# Mutating a minibinder against a DUF1018 domain-containing protein

The target is a DUF1018 domain-containing protein.

Target sequence: MKKETTIKPHQIRILQTLLGKRFKDREARLHFVCSFIGRELPSTKNLTEDEFFALAQHLGYHFEMHAYFDAQNKQHLKLLSLCHELGWRDQANPKYADITRLGKWFCSSKNPFKKSLQNLTPSEVGKVNSIFQKMNEQRYERK

Starting binder: SRRLRLIVRIAVVFILANPKYSEEEKEEIRRRFGEDGSRGVSNPEEIEEAIKVLEKLAPKQIKQLRKRLKQ

Backbone model:
């Protein structure tokens, strides 16, 4: 099926908000985007998901907000443990999970529920935990 | 020119938005060019000087902007 992932509607909304805070005119916004990614585009709808992440990261977007968690929620803590085991560890404090990277995952097309962690039902968190458990199992097979 | 002023505007926003630049660097850019890159660009000489200053902070971005807007 398709392997190159095109920017998704919720990602477009995030990017348009970030650009709108900095440029009031559409001409400047498109020039900024195209010069940043190094190619011509008729519209931000033509960005790839990876280009979205690079642009949003540069513009200071806080991806970790999508992975804010409840420290009293055992399922959330399990997810953080799975991320840490997978090697997704905070650069400054490696004993902690990398919540920015987890937030990017929640913002990405790989998230089947299109919701941030705090907005998932317990059943949905359980399914996310199963996804991350499988990712860990696959990583161990390669080691 | 209008194209060169646009380069200044875009480069100023690029620098001010990026957390890799220090607040001291950002304050200097705000002082010299304003938050939107509209200050200090009244004539072609000032615009070229602005681009030289901004190029020291964001050489890759200025190079891409010059290439894109040269036409």
């Amino acid at each position: 099926m398709k392997k190159e992932t095109t920017i998704k509607p919720h990602q477009i909304r995030i990017l348009q908000t970030l650009l709108g805070k900095r440029f009031k005119d559409r001409e400047a916004r498109l020039h900024f985007v195209c010069s940043f990614i190094g190619r011509e585009l008729p519209s931000t709808k033509n960005l790839t998901e990876d280009e979205f992440f690079a642009l949003a990261q540069h513009l200071g977007y806080h991806f970790e907000m999508h992975a804010y968690f409840d420290a009293q929620n055992k399922q959330h803590l399990k997810l953080l443990s799975l991320c840490h085991e997978l090697g997704w560890r905070d650069q400054a404090n490696p004993k902690y999970a990398d919540i920015t990277r987890l937030g990017k995952w929640f913002c990405s097309s790989k998230n089947p529920f299109k919701k941030s962690l705090q907005n998932l039902t317990p059943s949905e968190v359980g399914k996310v935990n199963s996804i991350f458990q499988k990712m860990n199992e696959q990583r161990y097979e390669r080691k | 020119s209008r194209r060169l002023r646009l380069i200044v505007r875009i480069a100023v926003v690029f620098i001010l938005a990026n957390p890799k630049y220090s607040e001291e660097e950002k304050e200097e850019i705000r002082r010299r060019f304003g938050e939107d890159g509209s200050r200090g660009v009244s004539n072609p000489e000032e615009i070229e000087e602005a681009i030289k200053v901004l190029e020291k902070l964001a050489p890759k971005q200025i190079k891409q902007l010059r290439k894109r807007l040269k036409q």

All structures and binding outcomes here come from computed models of the complex, not from measurements.

## Trial 1: Ile10Ser

Ile10, in helix 1 of the binder, rests against the target's Phe23, His31 and Phe32. Replacing it with serine is predicted to destabilize the complex, so the starting design remains the parent. The variant cannot be placed reliably on the target, probably because a small polar side chain leaves this aromatic patch unfilled.

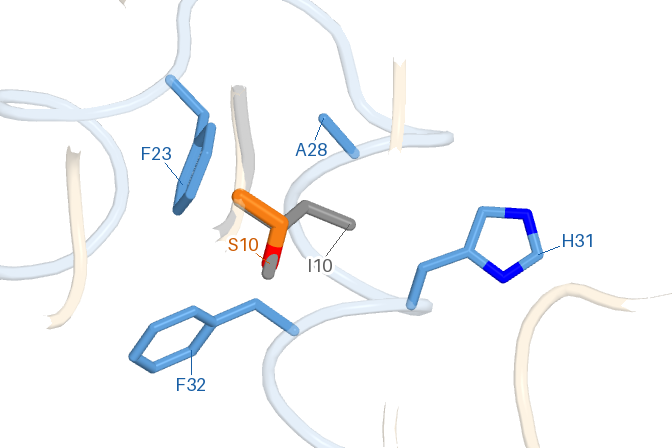
Ile10Ser overlaid on the parent's pose, with the old side chain gray, the new one orange, and target residues Phe23, Ala28, His31 and Phe32 blue. Throughout, dashed lines are the polar contacts of just the one model drawn; the description keeps to bonds found in a majority of the models.

## Trial 2: Phe14Val

One turn along helix 1, Phe14 contacts the target's Phe32, Phe36 and His58, with a backbone hydrogen bond to that histidine. Valine here is a predicted loss and is dropped. No dependable binding mode emerges, but valine is plausibly too short to reach across the target's rings as phenylalanine does.

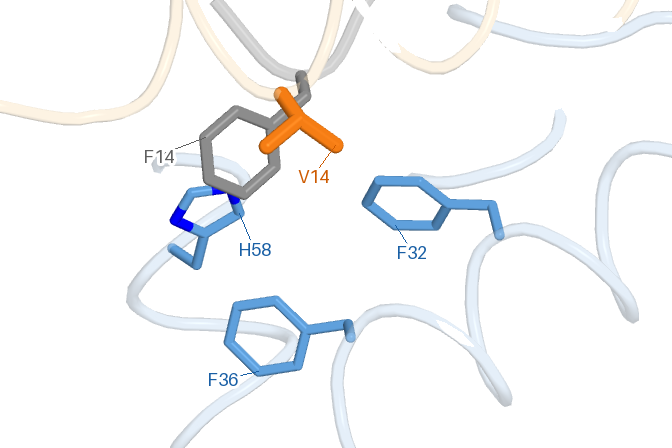
Phe14Val with target residues Phe32, Phe36 and His58.

## Trial 3: Val13Ala + Phe14Leu

Val13 in helix 1 lies against the target's Arg22 and Phe23, while its neighbor Phe14 meets target Phe32, Phe36 and His58. Together these mutations are predicted to weaken binding, and the parent stays. The new contacts are uncertain. Both replacements are nonpolar but smaller, which suggests lost packing, although neither can be blamed individually.

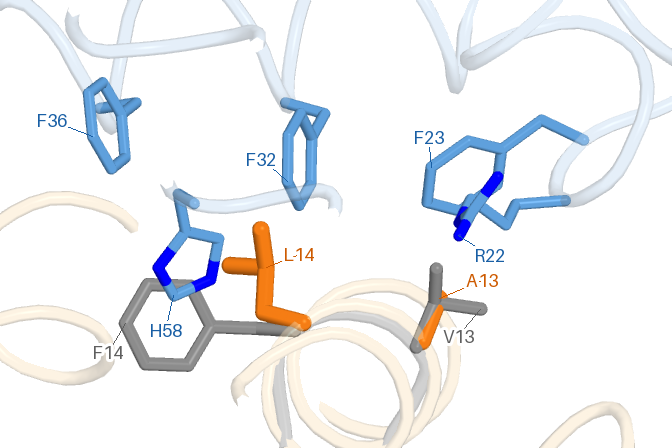
Val13Ala + Phe14Leu overlaid on the parent's pose, near target Arg22, Phe23, Phe32, Phe36 and His58.

## Trial 4: Ser42Lys + Gln61Glu

Ser42 sits in a binder loop with no consistent target contact, and Gln61 in helix 4 hydrogen-bonds to the target's Ser35. The variant is expected to be a weaker binder and is set aside. Its position on the target is unresolved. Glutamate lacks glutamine's side-chain hydrogen bond donor and is costlier to desolvate, which may matter here, but the loop mutation could also contribute.

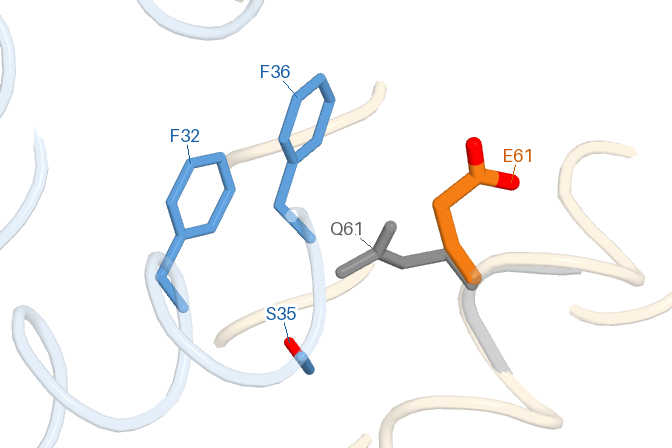
Gln61Glu overlaid on the parent's pose, beside target Phe32, Ser35 and Phe36.

## Trial 5: Arg2Asn + Gln64Asn

Arg2 in helix 1 forms a salt bridge with the target's Glu27, and Gln64 in helix 4 leans on target Ser35. The pair is predicted to be neutral and is not kept.

Asn2 makes no lasting contact, while Asn64 still touches Ser35 and hydrogen-bonds to its backbone. Binder Val13 also picks up target Phe32. Either the salt bridge is worth little, or the new contacts offset its loss.

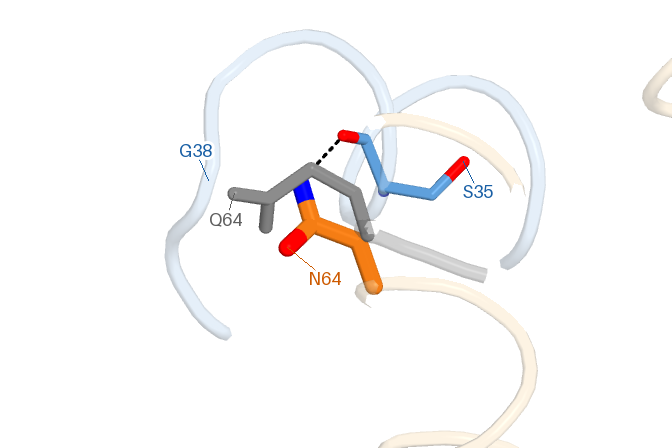
Gln64Asn with target residues Ser35 and Gly38.

## Trial 6: Ile10Leu

This mutation swaps Ile10 for its isomer where helix 1 meets the target's Phe23, His31 and Phe32. It is predicted to be deleterious, so isoleucine stays. The model gives no trustworthy arrangement for the complex. Because leucine matches isoleucine in size and is similarly hydrophobic, the site appears sensitive to side-chain shape.

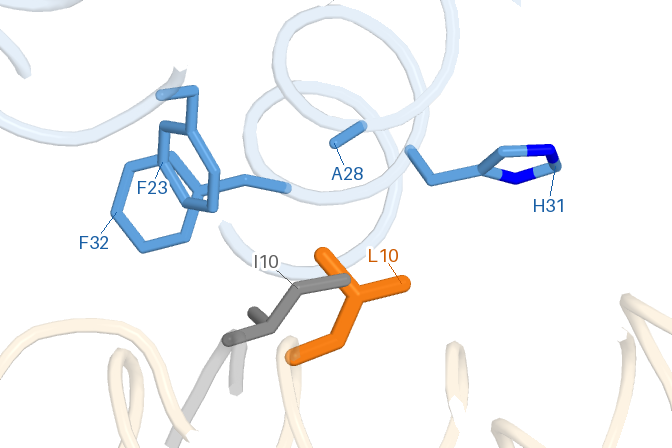
Ile10Leu among target residues Phe23, Ala28, His31 and Phe32.

## Trial 7: Gln64Leu

Gln64, which touches the target's Ser35 from helix 4, becomes nonpolar. Predicted binding is essentially unchanged, and the parent is retained.

Leu64 keeps the Ser35 contact. Binder Gln61 gains a hydrogen bond to that serine's backbone, and binder Arg68 now presses against target Glu40. Meanwhile, binder Ala17 loses target Leu59, and binder Asn18 loses its hydrogen bond to target His58. These shifts may roughly cancel.

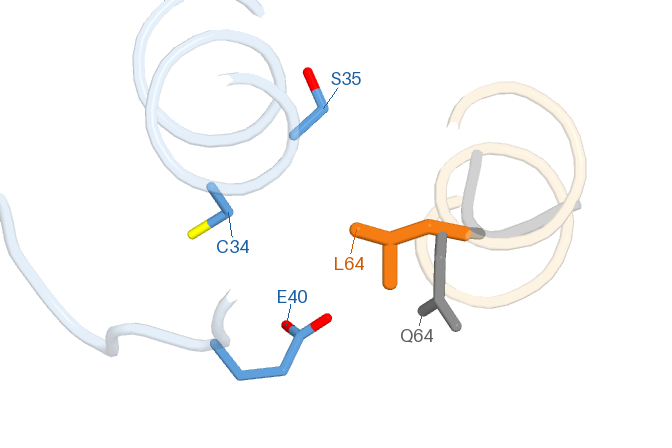
Gln64Leu with the parent overlaid on the new pose, near target Cys34, Ser35 and Glu40.

## Trial 8: Ala17Ser + Asn18Ser

Ala17, at the end of helix 1, contacts the target's Leu59. Asn18, in the following loop, rests on target His58 and hydrogen-bonds to it. The result is a large predicted gain, and this variant becomes the parent.

Ser17 contacts both His58 and Leu59, whereas Ser18 only grazes His58. Elsewhere, binder Val13 reaches target Phe32, and binder Gln61 adds a hydrogen bond to the backbone of target Ser35. A smaller residue at 18 may let the binder settle more snugly, outweighing the lost hydrogen bond, but the two mutations' contributions cannot be separated.

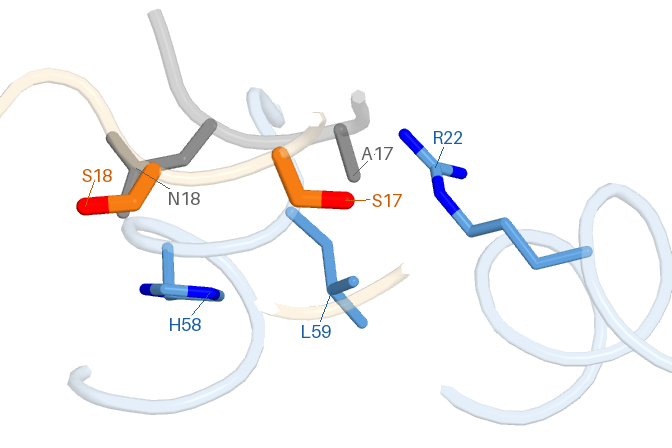
Ala17Ser + Asn18Ser with target residues Arg22, His58 and Leu59.

## Trial 9: Val13Thr

In the new parent, Val13 of helix 1 touches the target's Arg22, Phe23 and Phe32. Threonine is predicted to weaken binding and is not carried forward. Thr13 holds on to Arg22 and Phe23 but loses Phe32. Since the shape hardly changes, the likely cost is putting a hydroxyl where a methyl group suits the aromatic surroundings.

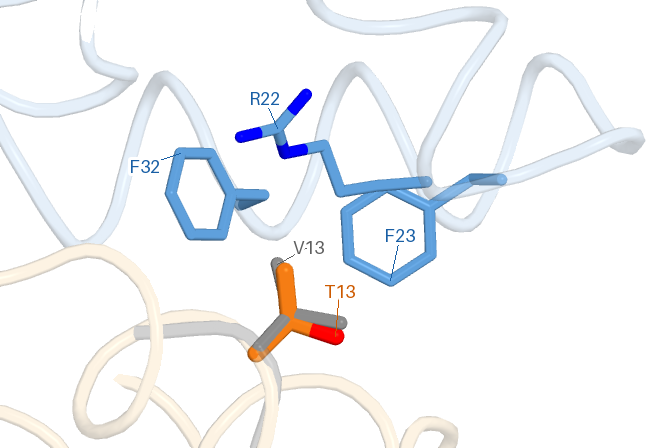
Val13Thr beside target residues Arg22, Phe23 and Phe32.

## Trial 10: Arg9Tyr + Ser17Glu

In helix 1, Arg9 makes a salt bridge with the target's Asp25, and Ser17 sits against target His58 and Leu59. The combination is predicted to destabilize the complex severely and is discarded. No reliable docking is found. Tyrosine cannot replace the charge pairing, and glutamate may crowd a site that suits a small residue, so either could be responsible.

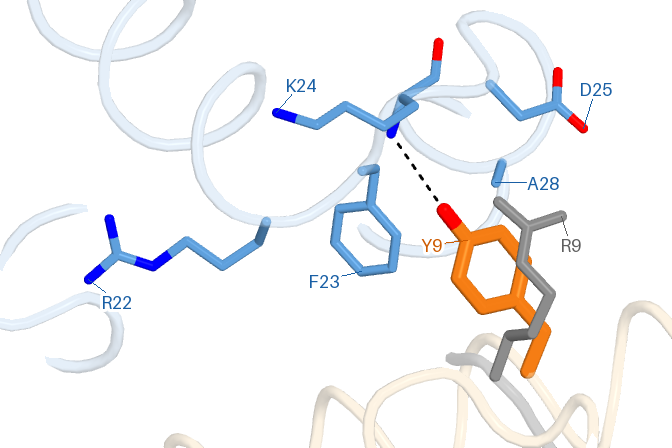
Arg9Tyr with nearby target residues, including Phe23, Asp25 and Ala28.

## Trial 11: Val13Ile + Phe14Asn

Binder Val13 contacts target Arg22, Phe23 and Phe32. In this parent, binder Phe14 touches target Phe36 and His58 and retains its backbone hydrogen bond to the latter. The variant is expected to be a much weaker binder, so the parent stands.

Its contacts cannot be assigned with confidence. Trading a ring for a small polar amide is a plausible cause, consistent with the earlier Phe14 replacements, though extra bulk at 13 may also hurt.

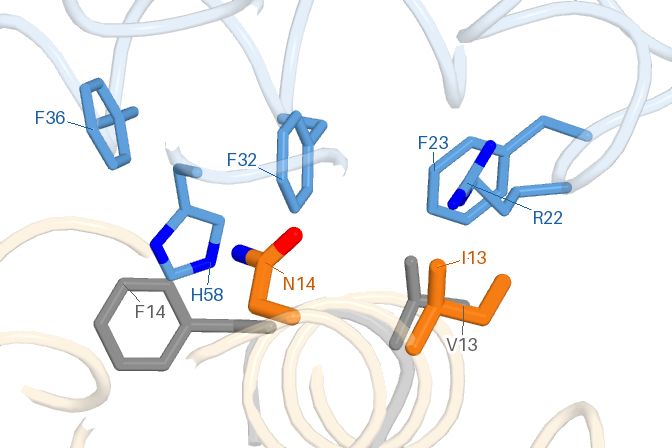
Val13Ile + Phe14Asn overlaid on the parent's pose, near target Arg22, Phe23, Phe32, Phe36 and His58.

## Trial 12: Arg9Lys + Arg68Met

Binder Arg9 pairs with target Asp25. Arg68, in helix 4, lies along the target's His31 and Cys34, hydrogen-bonds to His31 and forms a salt bridge with target Glu40. Changing both is a predicted loss, and neither mutation is kept.

Lys9 loses Asp25 and merely brushes target Phe23, so a positive charge alone seems insufficient to hold that bridge. Met68 contacts target His31, Cys34 and Ser35, and binder Gln64 gains target Gly38. The cost could come from the polar interactions lost at either site.

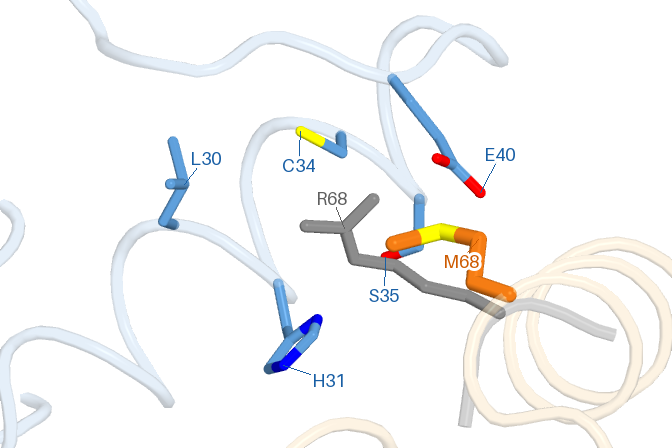
Arg68Met with target residues Leu30, His31, Cys34, Ser35 and Glu40.

## Trial 13: Ile10Val + Ser17Glu

Along helix 1, Ile10 meets target Phe23, His31 and Phe32, and Ser17 meets target His58 and Leu59. This pair is predicted to be strongly deleterious and is rejected.

Val10 keeps His31 and Phe32 but exchanges Phe23 for target Ala28. Glu17 forms a salt bridge with target Arg22, makes a backbone hydrogen bond to His58 and touches Leu59. However, binder Phe14 loses its hold on target Phe36 and His58, hydrogen bond included. The new polar contacts apparently cannot make up for the disrupted aromatic packing.

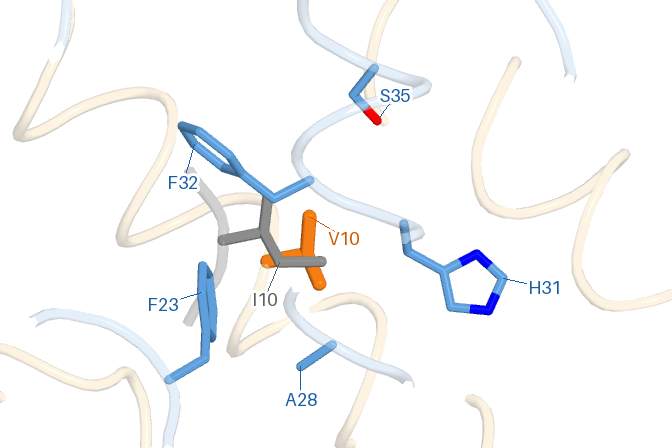
Ile10Val among target residues Phe23, Ala28, His31, Phe32 and Ser35.

## Trial 14: Arg68Ile

Here Arg68 of helix 4, with its contacts to target His31 and Cys34 and its salt bridge to target Glu40, changes alone. Isoleucine is predicted to strengthen binding, and the variant becomes the parent.

Ile68 gives up the salt bridge and the His31 hydrogen bond but nestles against target His31, Cys34, Ser35 and Glu40. A compact nonpolar residue may cover this surface at a lower cost in desolvation and flexibility. That hints that Arg9Lys was the liability in trial 12, although methionine need not behave like isoleucine.

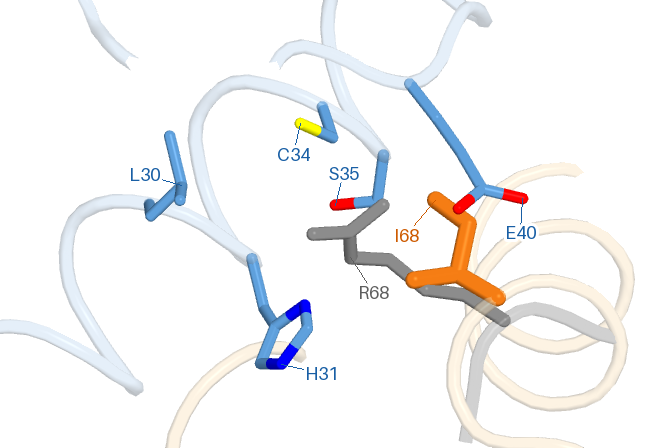
Arg68Ile with target residues Leu30, His31, Cys34, Ser35 and Glu40.

## Trial 15: Arg9Leu + Ile10Val

In helix 1, Arg9 pairs with target Asp25, and Ile10 sits among target Phe23, His31 and Phe32. The outcome is a large predicted loss, leaving the parent in place.

Leu9 touches Phe23 and cannot form the salt bridge, while Val10 again trades Phe23 for target Ala28. Binder Phe14 gains target Phe32, but binder Ser17 loses target Leu59, and binder Gln61 loses its hydrogen bond to the target's Ser35 backbone. Such scattered changes suggest that the two mutations together shift how the binder sits.

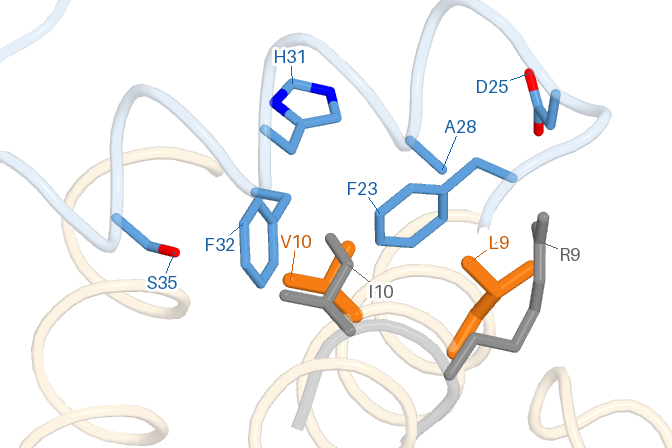
Arg9Leu + Ile10Val with target residues including Phe23, Asp25, Ala28, His31 and Phe32.

## Trial 16: Gln64Ile

Gln64 of helix 4 now touches the target's Ser35 and Gly38. Isoleucine is predicted to be neutral and is not adopted. Ile64 keeps only Ser35, and binder Ser17 loses target Leu59. As with asparagine and leucine, the exact side chain here seems to matter little.

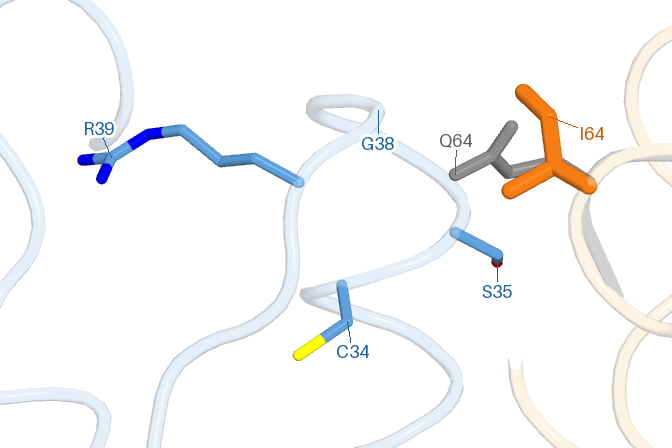
Gln64Ile beside target residues Cys34, Ser35, Gly38 and Arg39.

## What the predictions favor

The best design overall is the trial 14 variant, carrying Ala17Ser + Asn18Ser + Arg68Ile. It is expected to be a much stronger binder than the starting design, and its interface is modelled with confidence.

Final binder: SRRLRLIVRIAVVFILSSPKYSEEEKEEIRRRFGEDGSRGVSNPEEIEEAIKVLEKLAPKQIKQLRKILKQ

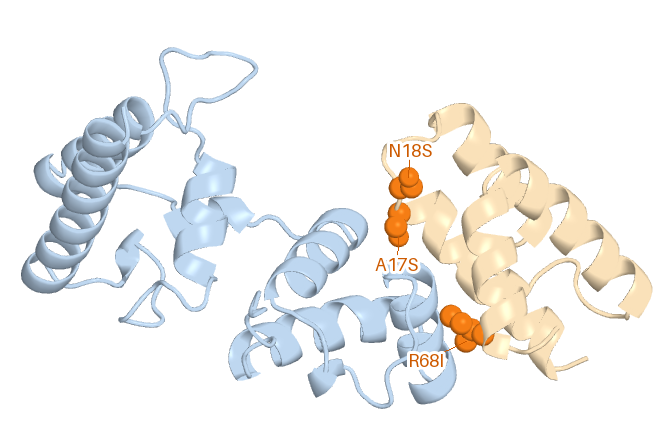
The final complex, with the target pale blue, the binder pale orange, and the side chains changed by Ala17Ser + Asn18Ser + Arg68Ile as orange spheres.

The predictions favor a closely fitted hydrophobic face on binder helix 1: Ile10 against target Phe23, His31 and Phe32, Val13 against target Arg22, Phe23 and Phe32, and the Phe14 ring against target Phe36 and His58. Beside this core, they favor small residues at 17 and 18, with serines beneficial as a pair. Arginine at 9, facing target Asp25, also looks worth keeping, though it is never changed alone.

On helix 4, they favor nonpolar isoleucine over arginine at 68 and, less certainly, a neutral glutamine at 61 to hydrogen-bond with target Ser35. Position 64 accepts polar or nonpolar residues, and the salt bridge from binder Arg2 may be dispensable.

The changes to avoid, on these predictions, are shrinking, reshaping or adding polarity to binder positions 10, 13 and 14. Glutamate at 17 or 61 is also suspect, although it appears only alongside other mutations.